Changes to a minibinder against a DHHA1 domain protein

The target was a DHHA1 domain protein from Faecalibacterium duncaniae.

Target sequence: MEASFVAVQVGSGVNISARSLGAVNVQVIMESLGGGGHQTMAAAQLKHITPEAARARIQTAIDQYRESQKKPLSKNEPESRKKEKQG

Starting binder: QRRRRAFLITRLRAMRDAFAQALRQRDPDDDDDDAARFRYAMRRALRKADRVLREADDDDDDDDDADLRAARSSLRALLPPRYFFVIRLVRVQ

Structure prediction before any mutation:
Amino acid sequence: MEASFVAVQVGSGVNISARSLGAVNVQVIMESLGGGGHQTMAAAQLKHITPEAARARIQTAIDQYRESQKKPLSKNEPESRKKEKQG
Amino acid sequence: QRRRRAFLITRLRAMRDAFAQALRQRDPDDDDDDAARFRYAMRRALRKADRVLREADDDDDDDDDADLRAARSSLRALLPPRYFFVIRLVRVQ
Repeated sequence: MEASFVAVQVGSGVNISARSLGAVNVQVIMESLGGGGHQTMAAAQLKHITPEAARARIQTAIDQYRESQKKPLSKNEPESRKKEKQG
Repeated sequence: QRRRRAFLITRLRAMRDAFAQALRQRDPDDDDDDAARFRYAMRRALRKADRVLREADDDDDDDDDADLRAARSSLRALLPPRYFFVIRLVRVQ
């Protein structure tokens, strides 16, 4: 249900590595920063950026991902169907 | 408890990945003996982190958190604190 993003300044830029336990798709988040990877392991490089600006960029990408994961309330579901599947 | 250990392990893995990636990138100014010394020390700290992460899979020991913290401290000691940061995304219920 969670992920960790670690950023390290290298030269004039910042390298980011991300890992998740599976529920967070770090590939989507890192792609929005120009990087890529897989659902549980991804990375990005930000060039010519301060660590403070990089932190803000990463937080914005995370916030946008969280907003994209919210589903609109389904107002058109007329009734709950009870699951009576019996194998 | 087990979820808290899983969070600590995930964070250490992300740290390991970030430092390993930094080690793989060649700085154009990478001719210095000091840069070589940092790379060697970083590799050694990364091997320690990998060993501790493998031992955490044998996870019935009460003292594994101390080893995890020591491995994290070894990685943190290699870089000035202002050049390294961690962001965690935790699910909010």

All structures and binding outcomes here were predicted by computer, and none was measured.

Trial 1. Arg13Trp and Ala18Ile, in the binder's first helix, were together expected to reduce affinity. Arg13 had rested against target Arg19, while Ala18 lay on target Val6 and made a backbone hydrogen bond with target Ser17. The variant could not be placed reliably on the target. Either bulkier side chain may have crowded the interface, and the starting design remained the reference.

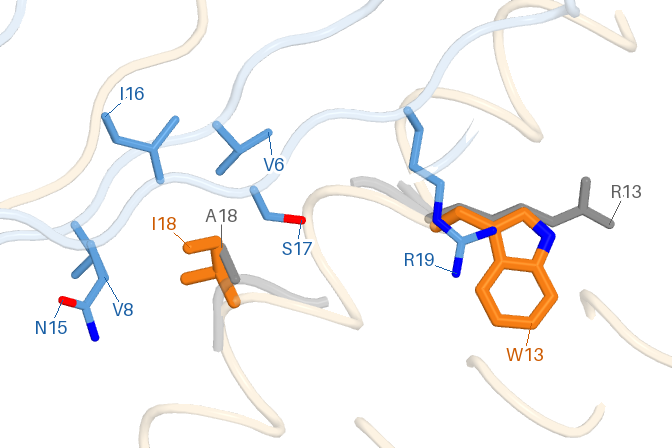
Ala18Ile and Arg13Trp, with old side chains in gray, new ones in orange, and target residues including Val6, Ser17 and Arg19 in blue. Each close-up shows one of several predicted models, with close polar atoms joined by dashes; only those that persist from model to model count as bonds in the text.

Trial 2. Tyr83Arg, in the loop before the binder's strand, was predicted to boost binding greatly. Tyrosine had leaned on target Gln9, with a hydrogen bond between their backbones. Arginine kept that bond and added another to Gln9, suggesting that a flexible donor suited this polar neighbor better than a ring. Elsewhere, binder Ala22 gained contact with target Val8, and binder Met15 eased off target Val6. This design became the reference.

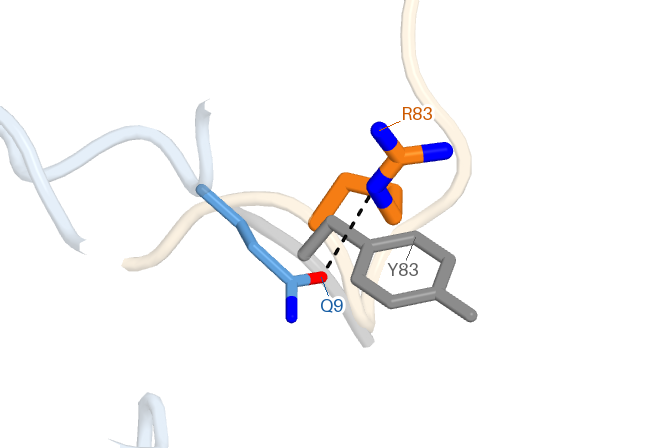
Tyr83Arg beside target Gln9.

Trial 3. Phe7Tyr and Arg13Gln left predicted affinity essentially unchanged. Phenylalanine had touched target Met1 and Leu21, whereas tyrosine reached only Met1. Glutamine stayed against target Arg19 and removed a close pairing of positive charges, but neither change was kept.

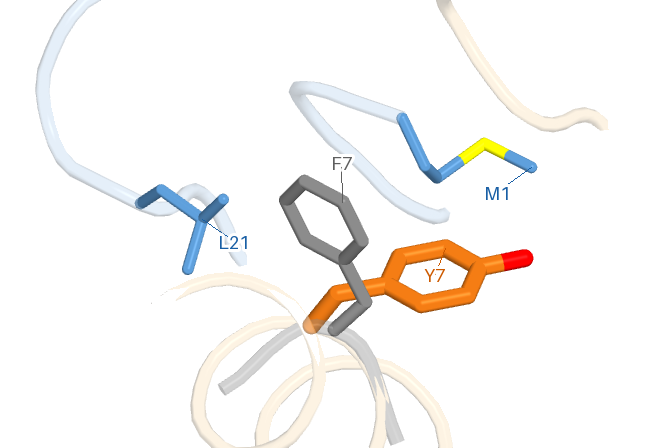
Phe7Tyr with target Met1 and Leu21.

Trial 4. With Phe7Tyr, Arg11Glu and Met15Phe in the first helix, predicted affinity held steady. Tyr7 added a hydrogen bond to target Glu2, while Glu11 and Phe15 turned glancing contacts with target Ser4 and Val6 into firmer ones. Possibly offsetting this, binder Arg16 approached the like-charged target Arg19, and binder Leu79 left target Val8. The reference stood.

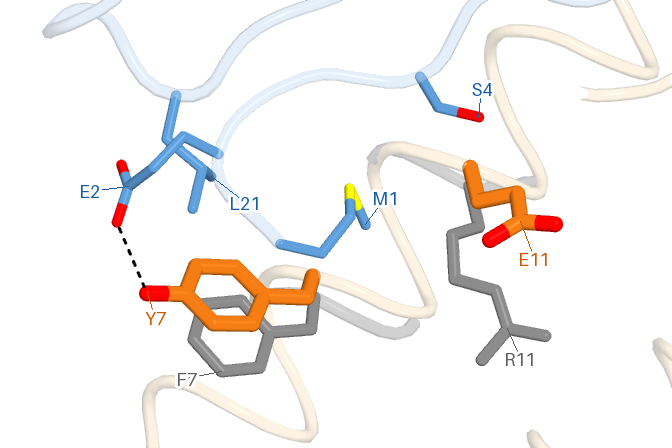
Phe7Tyr and Arg11Glu with target Met1, Glu2, Ser4 and Leu21.

Trial 5. Arg13Gln, now alone, was predicted to diminish binding. Both side chains lay against target Arg19, and glutamine removed the apparent charge repulsion, so the contacts did not explain the loss. The binder kept its arginine.

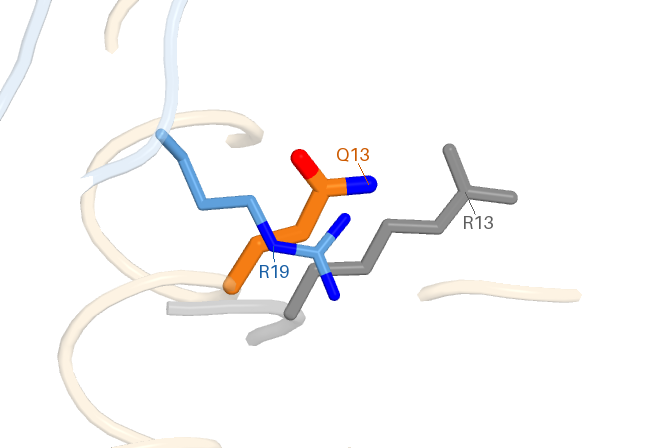
Arg13Gln beside target Arg19.

Trial 6. After Asp33Pro and Leu89Val, predicted affinity fell. Position 33, in the second helix, had no lasting target contact either way. On the binder's strand, Val89 preserved the backbone bonds to target Glu2 and Ala3 and the contact with Ile62, but exchanged target Val24 and Arg66 for Phe5. The shorter side chain or a proline-strained helix could have been responsible, and both changes were dropped.

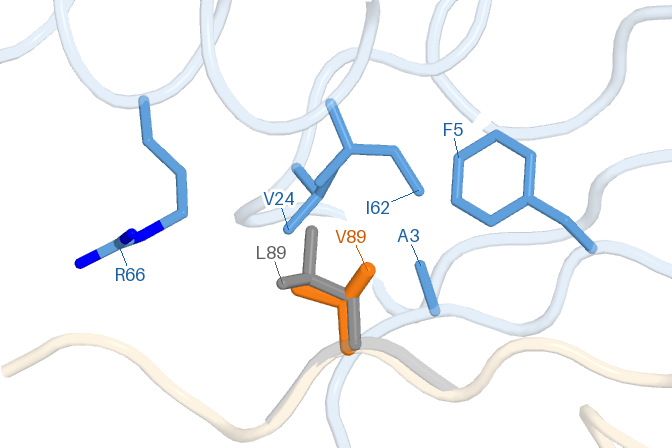
Leu89Val among target Ala3, Phe5, Val24, Ile62 and Arg66.

Trial 7. Ala6Tyr and Phe85Met were expected to reduce affinity sharply. Tyr6, in the first helix, settled against target Leu21, which alanine had only grazed. On the strand, Phe85 had nestled among target Ala7, Pro51, Ala54, Arg55 and Ile58. Methionine kept the backbone bond to Ala7 but lost Ala54 and Ile58. Poorer filling of this largely hydrophobic pocket was a plausible cause, though not tested alone, and the pair was discarded.

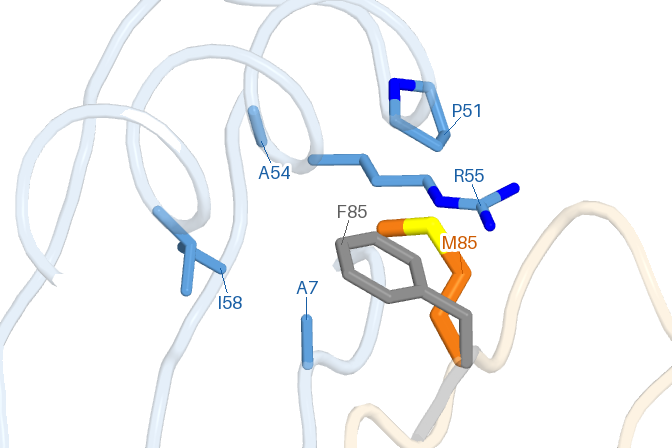
Phe85Met with target Ala7, Pro51, Ala54, Arg55 and Ile58.

Trial 8. With Arg11Glu, Phe84Met and Leu89Val, predicted affinity rose. Glu11 sat against target Met1 and Ser4, which arginine had merely brushed. Met84 took over the ring's hydrophobic contact with target Val8, and Val89 again traded target Val24 and Arg66 for Phe5. Binder Met15 returned to target Val6, while binder Ala22 and Leu79 withdrew from Val8. Only Phe84Met had not been tried before, but no variant isolated it. All three entered the new reference.

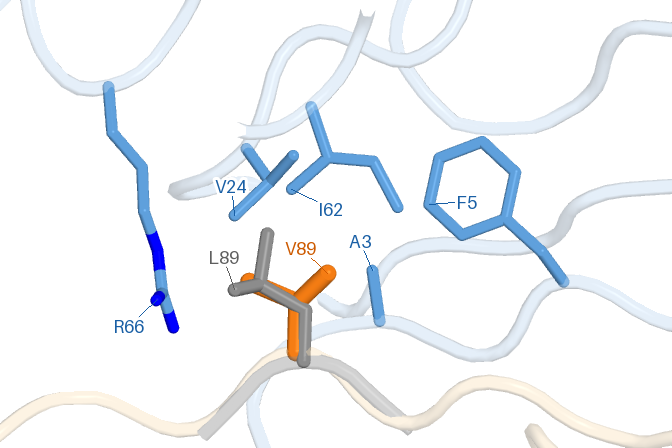
Leu89Val with target Ala3, Phe5, Val24, Ile62 and Arg66.

Trial 9. Asp33Pro alone made no real difference to predicted binding and was not adopted. Neither residue held a contact with the target. This hinted that Leu89Val had caused the loss in trial 6, although the reference had since changed.

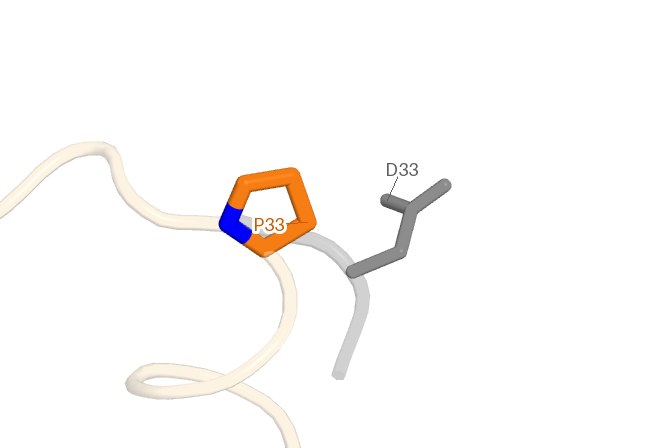
Asp33Pro, with no target residue near enough to be drawn.

Trial 10. Phe7Tyr and Gln21Ser were expected to leave affinity much as it was. Tyrosine reproduced phenylalanine's contacts with target Met1 and Leu21. Further along the first helix, Gln21 had skimmed target Asn15 and Gln45, and serine formed a hydrogen bond to Asn15. Such a bond may gain little when it only replaces one to water. The reference stayed.

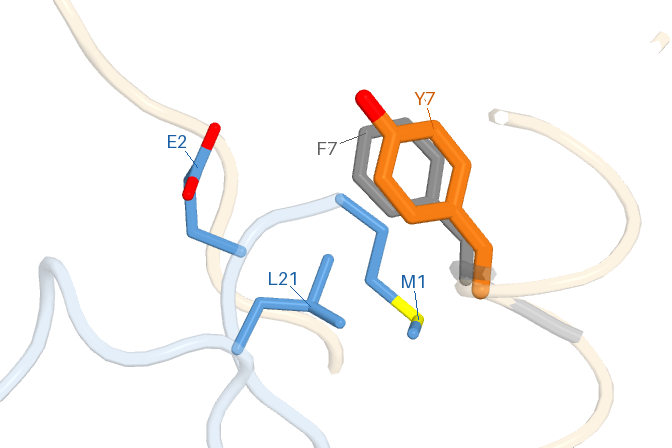
Phe7Tyr near target Met1, Glu2 and Leu21.

Trial 11. Phe7Tyr, Thr10Ala and Leu12His were predicted to diminish binding. Tyr7 added hydrogen bonds to target Glu2 and the Met1 backbone. However, Thr10 had fitted against target Met1, Arg19 and Ser20, and the smaller alanine scarcely reached Arg19 and Leu21. Position 12 stayed clear of the target, though histidine might have disturbed the binder's own packing. Since Phe7Tyr had appeared in neutral combinations, the other two changes seemed likelier causes. None was retained.

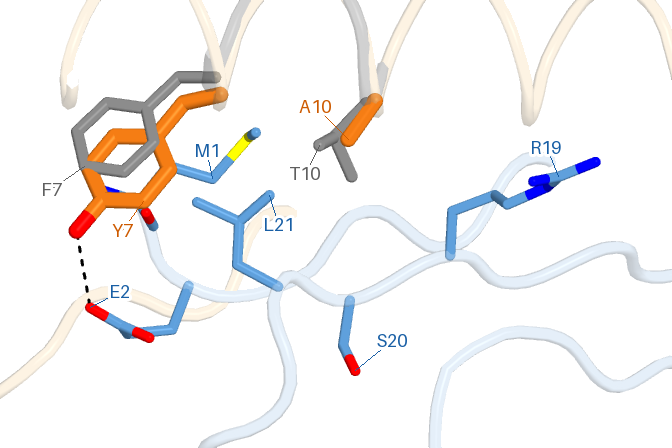
Phe7Tyr and Thr10Ala with target Met1, Glu2, Arg19, Ser20 and Leu21.

Trial 12. Predicted affinity fell steeply with Gln25His and Phe85Gly. Histidine, in the first helix, exchanged a hydrogen bond to target Asn15 for contact with target Val10. Glycine vacated the Phe85 pocket and lost the backbone bond to target Ala7, while binder Ala14 and Val86 came away from target Val6. Alongside trial 7, this pointed to the ring as an anchor, though again a second change was present. The reference was unchanged.

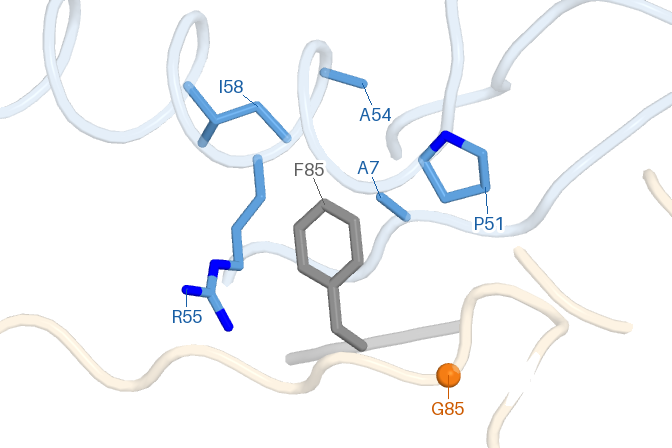
Phe85Gly with target Ala7, Pro51, Ala54, Arg55 and Ile58.

Trial 13. Arg13Gln, Gln21Ser and Arg47Ala had no clear effect on predicted affinity. Gln13 remained against target Arg19, Ser21 again bonded to target Asn15, and position 47, in the second helix, stayed out of contact. Removing the positive charge beside Arg19 once more brought no evident benefit, and the changes were set aside.

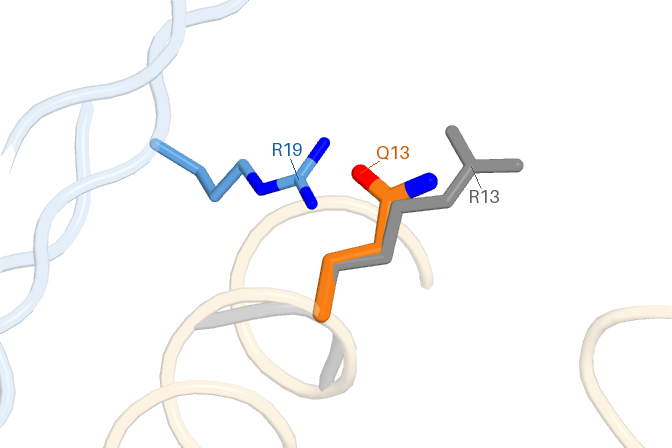
Arg13Gln next to target Arg19.

Trial 14. Arg3His, Ala14Val and Arg88Ile were expected to reduce affinity greatly. Arg3 had made no lasting target contact, Arg88 had touched target Met1 from the strand, and Ala14 had been tucked against target Ser4, Val6 and Arg19. No dependable bound arrangement emerged, so the new contacts were unknown. A branched valine in alanine's snug site was one possible cause. The variant was dropped.

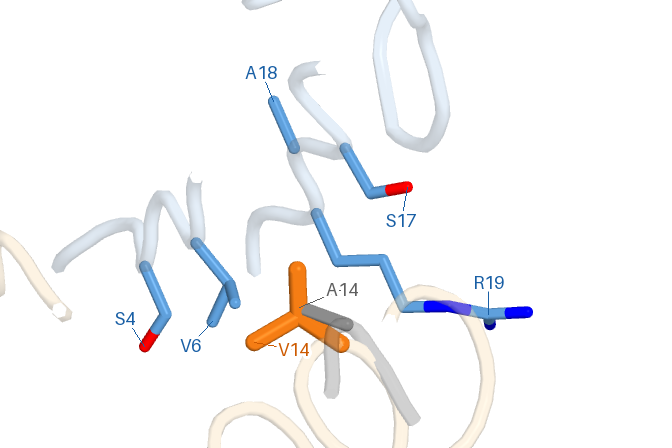
Ala14Val with target Ser4, Val6, Ser17, Ala18 and Arg19.

Trial 15. Arg26Met and Val90Pro, both in loops, were expected to enhance affinity. Position 26 made no sustained target contact before or after. Val90 had formed a backbone hydrogen bond with target Arg66, whereas proline only brushed target Met1, Glu2 and Arg66. These contacts did not account for the gain. Proline may have steadied the end of the strand, but its effect could not be separated from methionine's. Both were carried into the new reference.

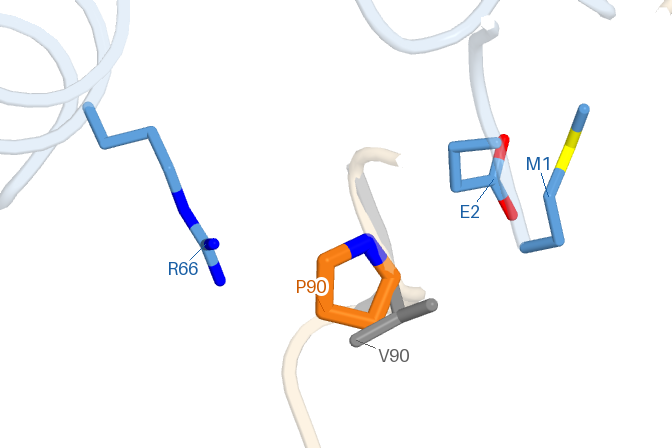
Val90Pro near target Met1, Glu2 and Arg66.

Trial 16. Ala14Ile was predicted to diminish binding severely. Isoleucine still touched target Ser4, Val6 and Arg19 but lost target Ala18. Nearby, binder Thr10 separated from target Arg19 and Ser20, and binder Glu11 from target Ser4. The extra bulk probably wedged the helix away from the target, consistent with the valine variant in trial 14. Alanine was retained.

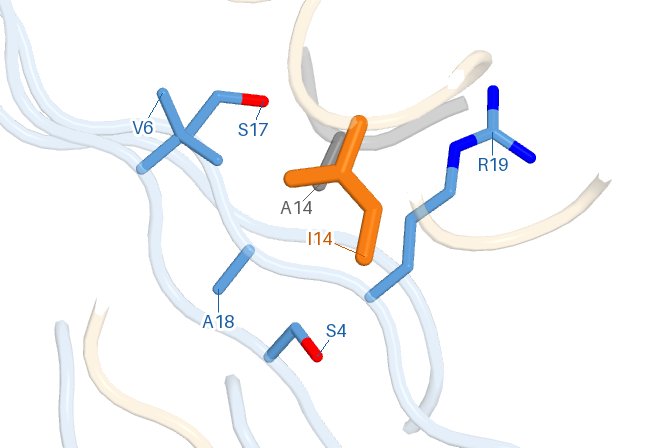
Ala14Ile with target Ser4, Val6, Ser17, Ala18 and Arg19.

Trial 17. Predicted affinity stayed level with Arg82Ser. Both residues, in the loop before the strand, only grazed target Pro51, so the long charged side chain apparently contributed little. The change was not kept.

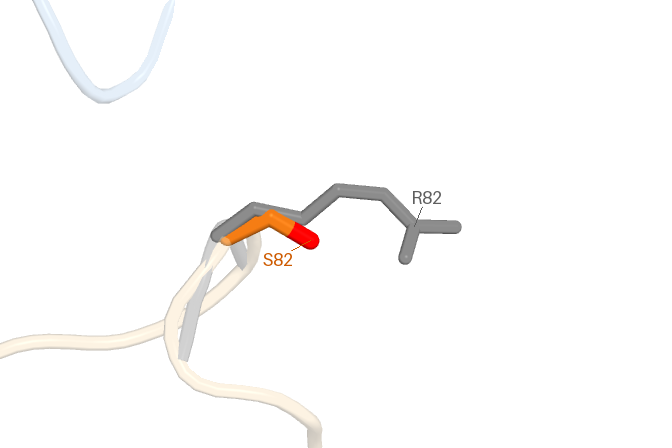
Arg82Ser, with no target residue close enough to appear.

The best design was the reference from trial 15, carrying Arg11Glu, Arg26Met, Tyr83Arg, Phe84Met, Leu89Val and Val90Pro. It was predicted to bind far more strongly than the start, with a confidently modelled interface.

Final binder: QRRRRAFLITELRAMRDAFAQALRQMDPDDDDDDAARFRYAMRRALRKADRVLREADDDDDDDDDADLRAARSSLRALLPPRRMFVIRVPRVQ

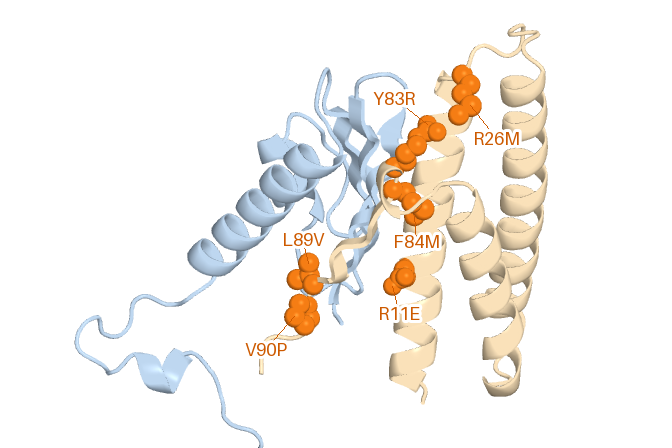
The final complex, with the target pale blue, the binder pale orange, and side chains that differ from the start as orange spheres.

The predictions favored a binder whose strand paired, backbone to backbone, with the target's stretch from Glu2 to Gln9. Along it, they favored arginine at binder position 83 to hydrogen bond with target Gln9, and phenylalanine at 85 to fill the pocket beside target Ala54 and Ile58. Hydrophobic side chains at binder positions 84, 86, 87 and 89 covered target Val8, Val6, Ile58 and Ile62, respectively.

On the binder's first helix, the predictions favored a small residue at 14 and, less certainly, alanine at 18 and threonine at 10. Binder Asp17 formed a salt bridge with target Arg19 and binder Gln25 a hydrogen bond with target Asn15, though neither was tested alone. The predictions argued against enlarging position 14 or shrinking position 85, and gave no reason to remove binder Arg13 merely because it sat beside a like charge.